# Changing a minibinder against a Tribolium UPAR/Ly6 protein

The target is a UPAR/Ly6 domain-containing protein from Tribolium castaneum.

Target sequence: MARVYSLKCYYCGSENCESPSEDNCDEEETYCVAVKIDPEKKDTDYVTAMGCATENIAKSTCRDVKQRGEGNCYDCQEDLCNEKLPELK

Starting binder: SAEAQRLKRIGFYIHLFAIQFYAGDPKSKDLKEIMELAEKLASGEISKAEAERLLRLKAKYGDAFIDFVDEDLKYFLSEKEREAIINFVRRNN

Computed backbone of the complex, before any changes:
Amino acid sequence: MARVYSLKCYYCGSENCESPSEDNCDEEETYCVAVKIDPEKKDTDYVTAMGCATENIAKSTCRDVKQRGEGNCYDCQEDLCNEKLPELK
Amino acid sequence: SAEAQRLKRIGFYIHLFAIQFYAGDPKSKDLKEIMELAEKLASGEISKAEAERLLRLKAKYGDAFIDFVDEDLKYFLSEKEREAIINFVRRNN
Repeated sequence: MARVYSLKCYYCGSENCESPSEDNCDEEETYCVAVKIDPEKKDTDYVTAMGCATENIAKSTCRDVKQRGEGNCYDCQEDLCNEKLPELK
Repeated sequence: SAEAQRLKRIGFYIHLFAIQFYAGDPKSKDLKEIMELAEKLASGEISKAEAERLLRLKAKYGDAFIDFVDEDLKYFLSEKEREAIINFVRRNN
């Protein structure tokens, strides 16, 4: 019986997203995500995140962020694919 | 450890949930406080008082937060833990 391959993603909570750590995802977490928003529209004090996510969380987060136009988000399904924060615009 | 990893994931998902609701309420002053408390949870450095504060802030989102707990945190929280959180949200909403 082959062991289920687990995805590996870069992880960053709210700080130091320029040097994120590596994290092994749980079985249900088949996506990596990276998100950046500009909550005060000041082009400073961004809110950022990177990490493992379930499909539901990845898709709902990126859908909502992208609809506003003042942030960006992507998801992906390869090891360490979320290395860079998305560009705003 | 397994417990440290579990807390990290719960905190991160709460962080992502806050970002989703920021998208719907860009002027919320609570976003920064929720993010800071979620990071403390994720790092295992949250106090009991801070955890209660985080839940009170999340209770403002009512059914949306209950759905999130049931659907997205079920992999990290026991049924008993989820019931406790949901009951707290219902009492404070």

Every structure and every shift in binding described here comes from computation, not from experiment.

1. What does F21M do in the starting binder's first helix? Result: the modelled interaction gets stronger, making this the current lead. F21 has no steady target contact and M21 only grazes target R68, while binder Y22 and A23 lose contacts. These shifts do not explain the gain.

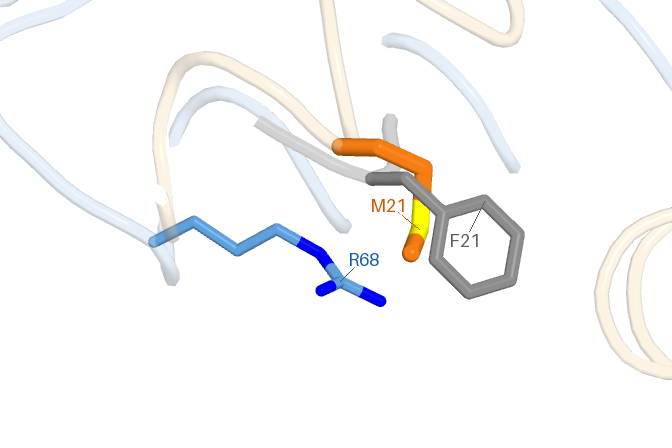
F21M near target R68, with the old side chain gray, the new one orange and target residues blue, as in all close-ups. Here and below, any dashes link polar atoms that lie close in one sampled model; the text counts only contacts that most of the models share.

2. How do M35R and E39Y fare in the second helix? Result: the modelled interface deteriorates sharply, and no reliable pose emerges. In the current lead, M35 brushes target V47 and E39 rests on target G13. A charge beside valine or a bulky ring against glycine could be responsible.

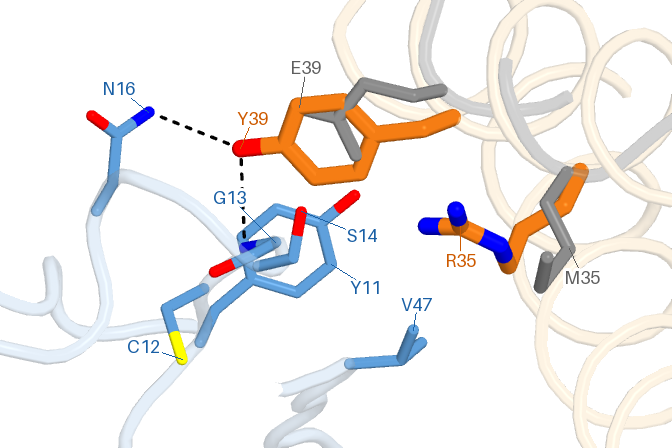
M35R and E39Y, with target Y11, G13, S14 and V47.

3. What follows from R9N in the first helix? Result: the modelled interaction gets weaker. R9 forms salt bridges with target D23 and E29 and a hydrogen bond to the backbone of target N24. Short, neutral N9 manages only a hydrogen bond to target D26, suggesting that this acidic patch favors a long, positive side chain.

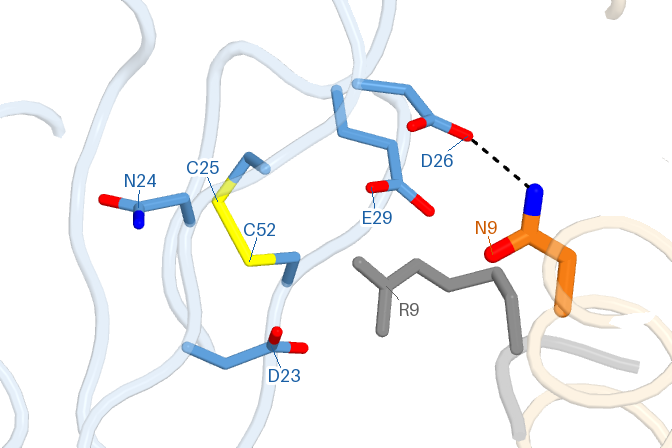
R9N, with target D23, N24, D26 and E29.

4. What happens with F12L, one turn further along? Result: the modelled interaction is essentially unchanged, and the current lead stays. F12 covers target Y11, V33, A49, M50 and G51, whereas L12 reaches only Y11 and G51. New contacts, including binder L16 against target V33, may compensate for the smaller side chain.

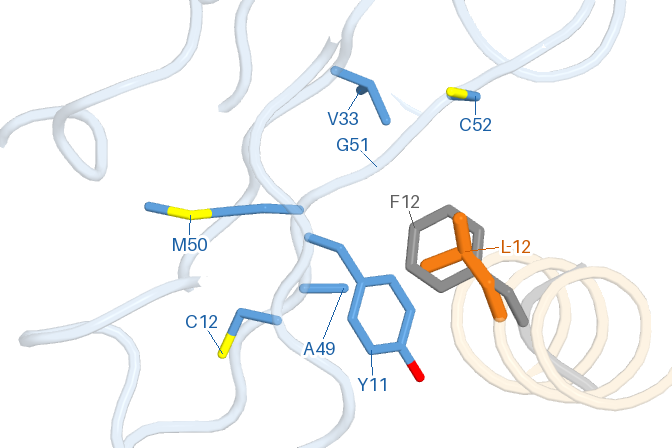
F12L, with target Y11, V33, A49, M50 and G51.

5. What about F12Q with Q20N? Result: the modelled interaction gets much weaker. Q12 keeps target Y11 and hydrogen-bonds to the backbone of target C52, but leaves the rest of the hydrophobic patch. N20, like Q20, contacts target D64 and R68. Lost nonpolar packing is a plausible cause, though neither change is tested alone.

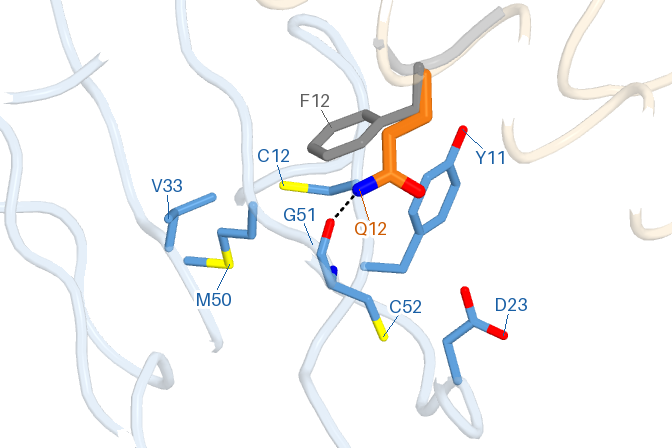
F12Q, with target Y11, V33, M50, G51 and C52.

6. How does the first helix respond to I19W? Result: the modelled interface deteriorates greatly. I19 fits against V35, I37 and V47 on the target's strands. The binder now adopts a different pose, with W19 on the patch that binder F12 occupied. Tryptophan is probably too large for the original site.

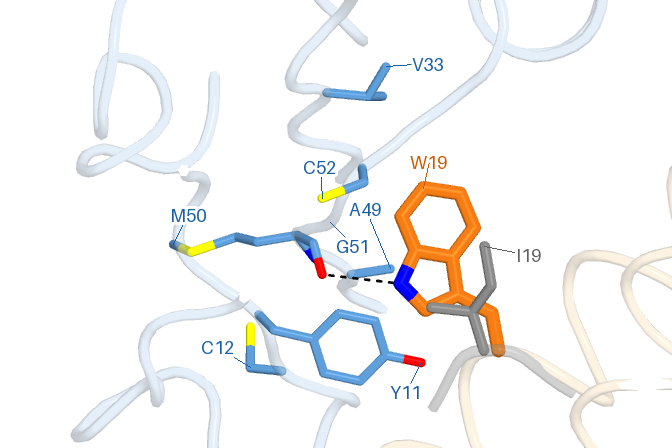
I19W, with the old binder laid onto the new pose, beside target Y11, V33, A49, M50 and G51.

7. What comes of K58L and D72N, in the third and fourth helices? Result: the modelled interaction gets much stronger, and both enter the current lead. Position 58 makes no steady target contact either way. N72, like D72, hydrogen-bonds to target N56 and touches target I57. Elsewhere, binder Q20 gains hydrogen bonds to target S60 and T61, and binder H15 to the backbone of target T48. Neutral asparagine may sit better against isoleucine, but the credit cannot be divided.

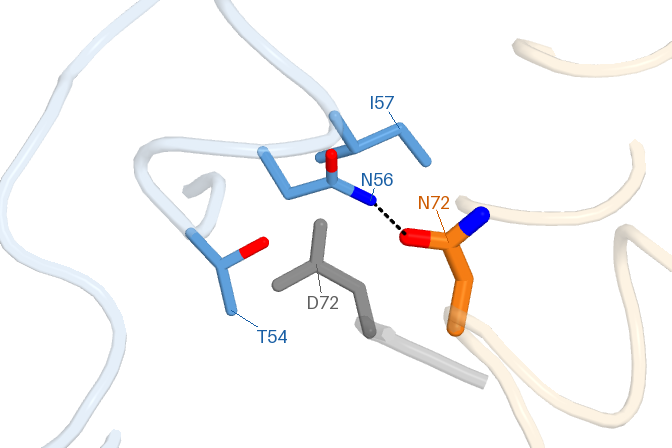
D72N, with target T54, N56 and I57.

8. Do A23V, G24I, E39L and A49G together alter the picture? Result: the modelled interface holds about level, so none is kept. V23 packs against target I37, D64, V65 and R68, which A23 only skims. L39 gives up a hydrogen bond to target Y11, I24 merely grazes target R68, and position 49 stays out of contact. Gains and losses may cancel.

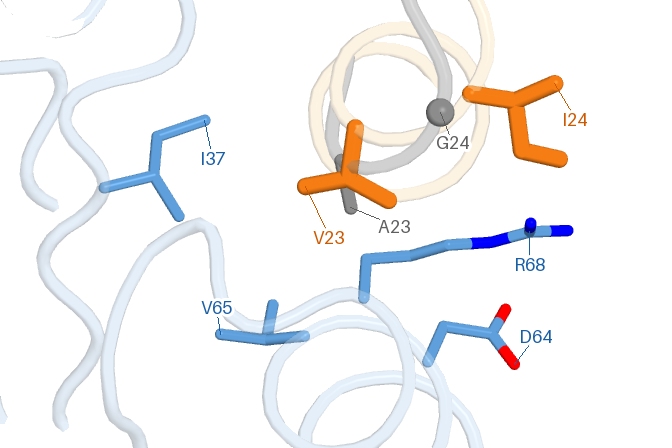
A23V and G24I, with target I37, D64, V65 and R68.

9. And G24I alone, at the end of the first helix? Result: the modelled interaction stays about the same, and the change is dropped. G24 lightly touches target R68, while I24 has no steady partner, so the added bulk seems to go unused.

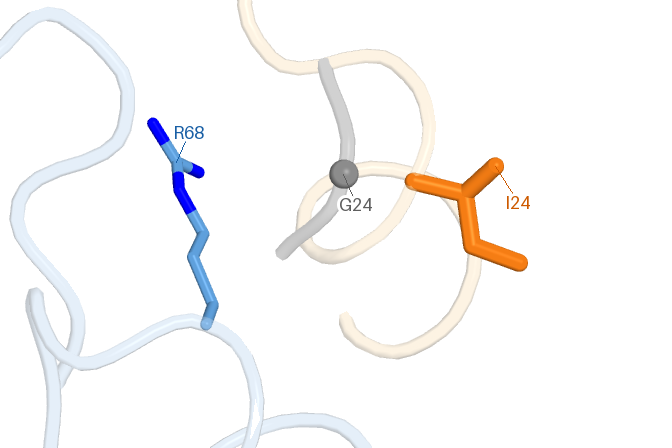
G24I near target R68.

10. What is the effect of K8E, Y22R, P26I and F76H? Result: the modelled interface deteriorates. E8 replaces a salt bridge to target D23 with a like-charge pairing. R22 trades target V47 for P39 and bridges to target E70, but lies near the positive target R68. In the binder's loops, I26 loses target P39 and position 76 remains marginal. Charge repulsion may contribute.

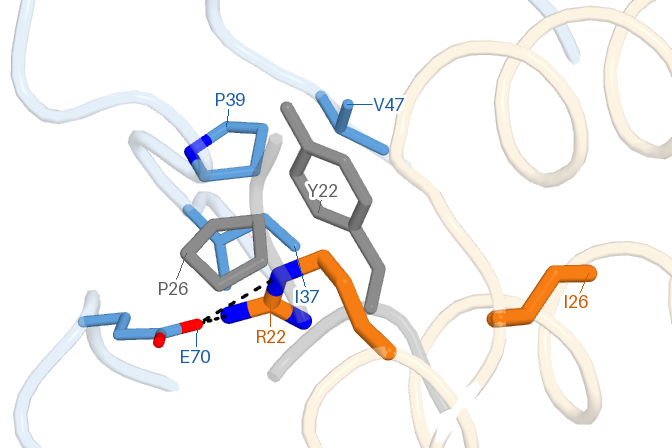
Y22R and P26I, with target I37, P39, V47 and E70.

11. Where do L16K, I19F, Q20S and E71K take the design? Result: the modelled interaction gets far weaker, with no dependable pose. In the current lead, L16 meets target I57, I19 meets target V35, and Q20 hydrogen-bonds to target S60 and T61, while E71 hardly reaches the target. Altering three neighbouring contacts at once probably disrupts the first helix's fit.

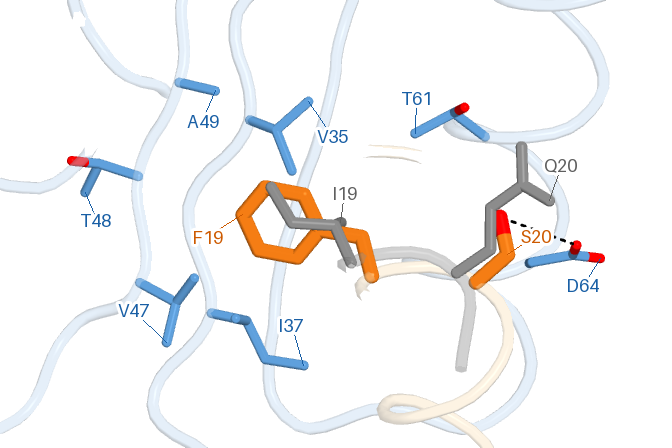
I19F and Q20S, with target V35, I37, V47, T61 and D64.

12. How do K8A, Y13R, H15L and L16F perform? Result: a large deterioration of the modelled interface. A8 loses target Y11 and D23, while R13 and L15 give up hydrogen bonds to the target backbone at T54 and T48, respectively. R13 gains salt bridges to target E28 and E29, and F16 adds target V33 and T61, but these apparently cannot offset the losses.

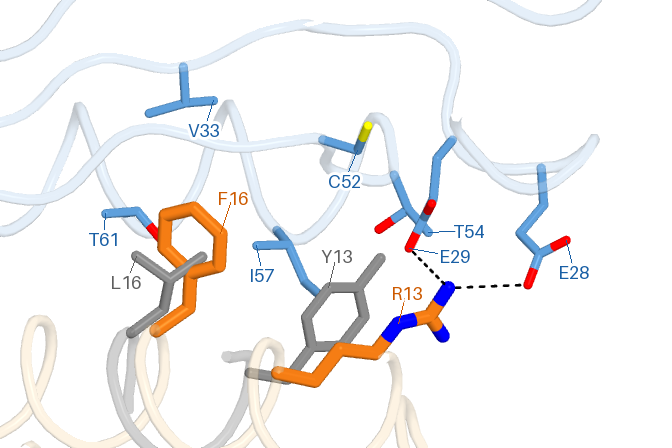
Y13R and L16F, with target E28, E29, V33, T54, I57 and T61.

13. Does M35L make a difference? Result: the modelled interaction barely moves, and M35 stays. Both side chains lie against target V47, which suggests that either medium-sized hydrophobic residue serves here.

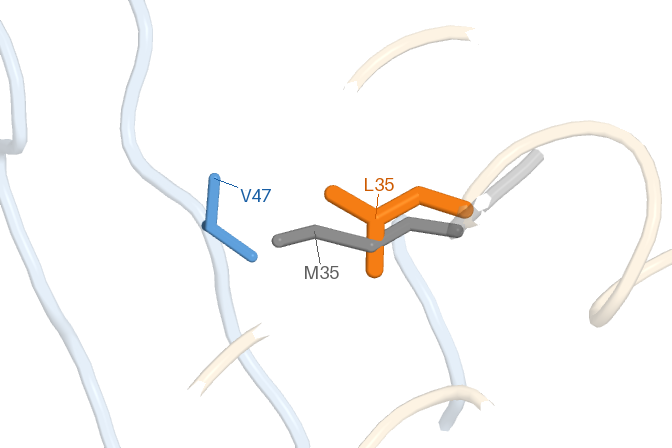
M35L beside target V47.

14. What do F12Y, A23H, E39A and F76H bring? Result: the modelled interaction gets weaker. Y12 adds hydrogen bonds to the target backbone at G51 and C52 but leaves target A49. H23 leans on target R68, A39 loses target Y11, G13 and S14, and H76 stays peripheral. Binder Y13 also loses its bond to target T54, so several losses may add up.

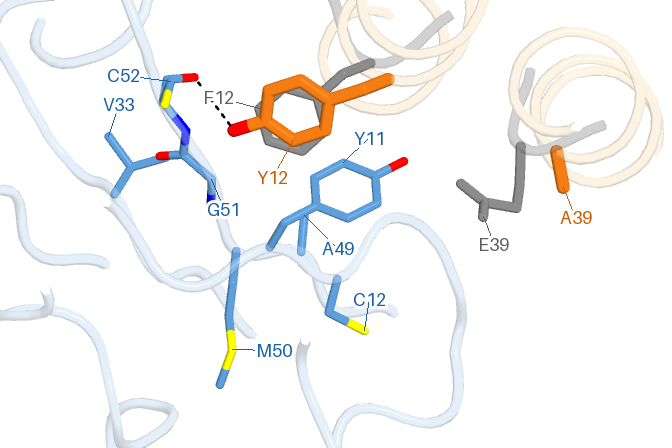
F12Y and E39A, with target Y11, A49, M50, G51 and C52.

15. How about Q5H, I19H, A23M and E39L? Result: the modelled interface deteriorates. H5 shifts from target D23 and N24 to D26, M23 engages target R68, and L39 lacks the bond to target Y11. H19 touches more than I19 does, covering target V35, I37 and V47, but a polar ring may suit this greasy surface poorly.

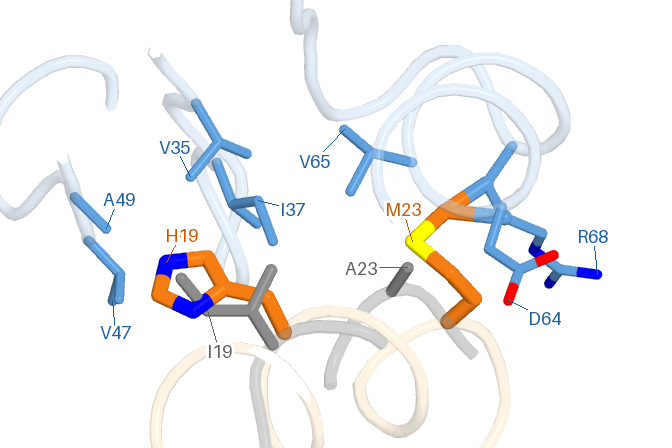
I19H and A23M, with target V35, I37, V47 and R68.

16. What happens with K8L, P26V, E39S and F76H? Result: the modelled interaction gets much weaker. L8 keeps target Y11 but cannot form the salt bridge to target D23. V26 loses target P39, S39 scarcely reaches target G13, and H76 remains at the edge. The decline probably reflects these combined losses.

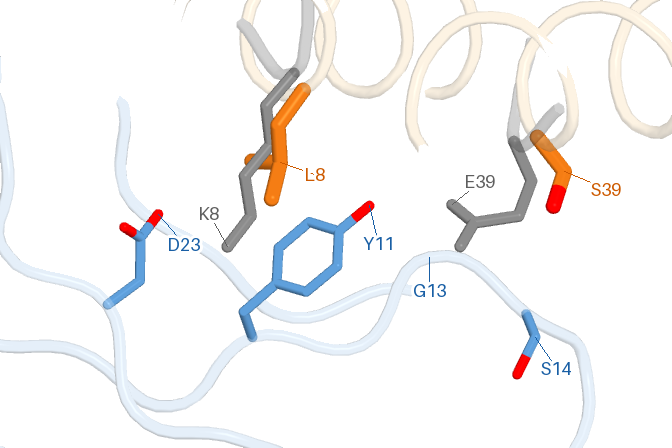
K8L and E39S, with target Y11, G13, S14 and D23.

17. What does Q20E do on its own? Result: the modelled interface deteriorates. E20 keeps the hydrogen bond to target S60, loses the one to target T61, and puts a negative charge beside target D64. Since glutamate and glutamine are nearly the same shape, repulsion and the missing hydrogen bond are likely causes.

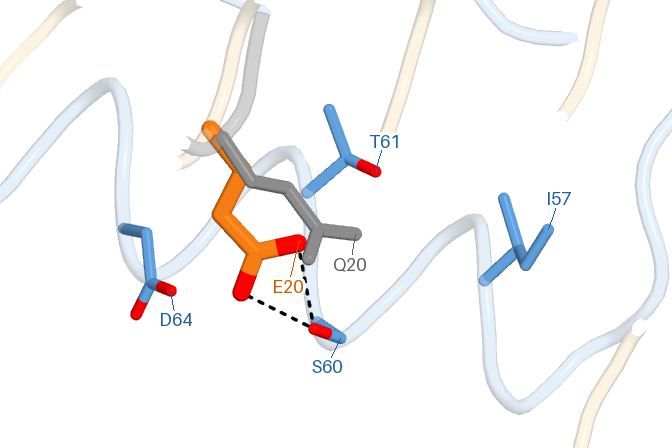
Q20E, with target S60, T61 and D64.

18. How do Y22L, A23V, E39L and I86K fare? Result: the modelled interaction gets stronger, and all four join the current lead. L22 keeps target I37 and exchanges V47 for P39, while V23 nestles against target I37, D64, V65 and R68. L39 retains only target G13, and position 86 has no steady contact. Binder R9 adds a salt bridge to target D26. A23V and E39L also appear in step 8 without a net gain, so the benefit may depend on their companions.

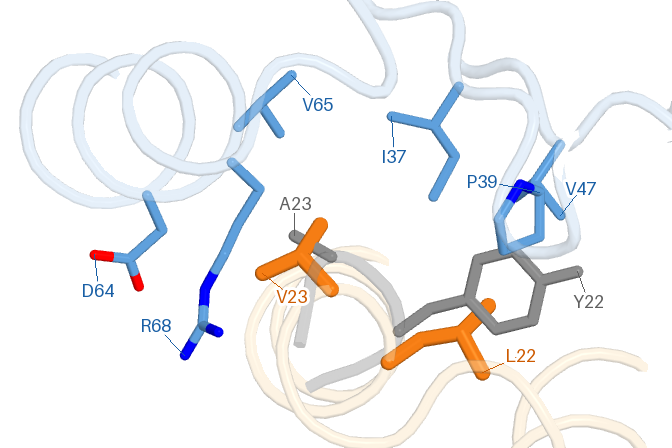
A23V and Y22L, with target I37, P39, D64, V65 and R68.

The best design overall comes from step 18 and carries F21M, Y22L, A23V, E39L, K58L, D72N and I86K. Its modelled interaction is much stronger than the starting binder's, and its interface is predicted with confidence.

Final binder: SAEAQRLKRIGFYIHLFAIQMLVGDPKSKDLKEIMELALKLASGEISKAEAERLLRLLAKYGDAFIDFVDENLKYFLSEKEREAIKNFVRRNN

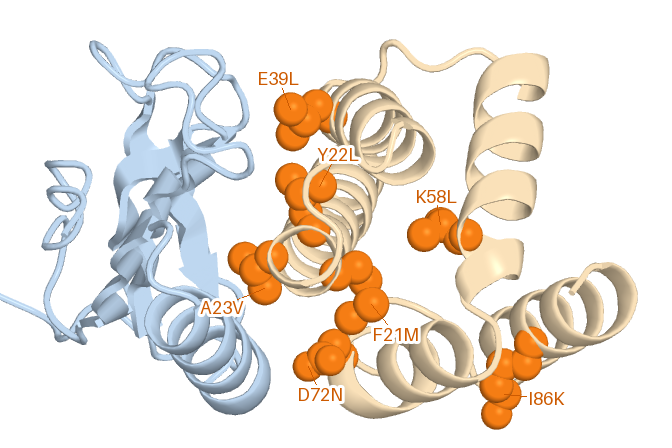
The final complex, with the target pale blue, the binder pale orange and side chains that differ from the start as orange spheres.

For this target, the predictions favor a binder whose first helix carries most of the interface. Positive K8 and R9 face the acidic patch around target D23, D26 and E29, supported by binder Q5. Binder position 12 suits phenylalanine or leucine over target Y11 and G51, and binder Y13 hydrogen-bonds to target E29 and T54. Aliphatic residues at binder positions 16, 19, 22 and 23 cover target I57, V47 and I37, while neutral Q20 pairs with target S60 and T61. Beyond that helix, methionine or leucine at binder position 35 meets target V47, and binder F68 and N72 rest on target I57.

Among single changes, the predictions argue against asparagine at binder position 9, tryptophan at 19 and glutamate at 20. Replacing binder K8, or putting polar groups at binder positions 12, 16 or 19, also looks unfavorable, though that evidence comes only from combined changes.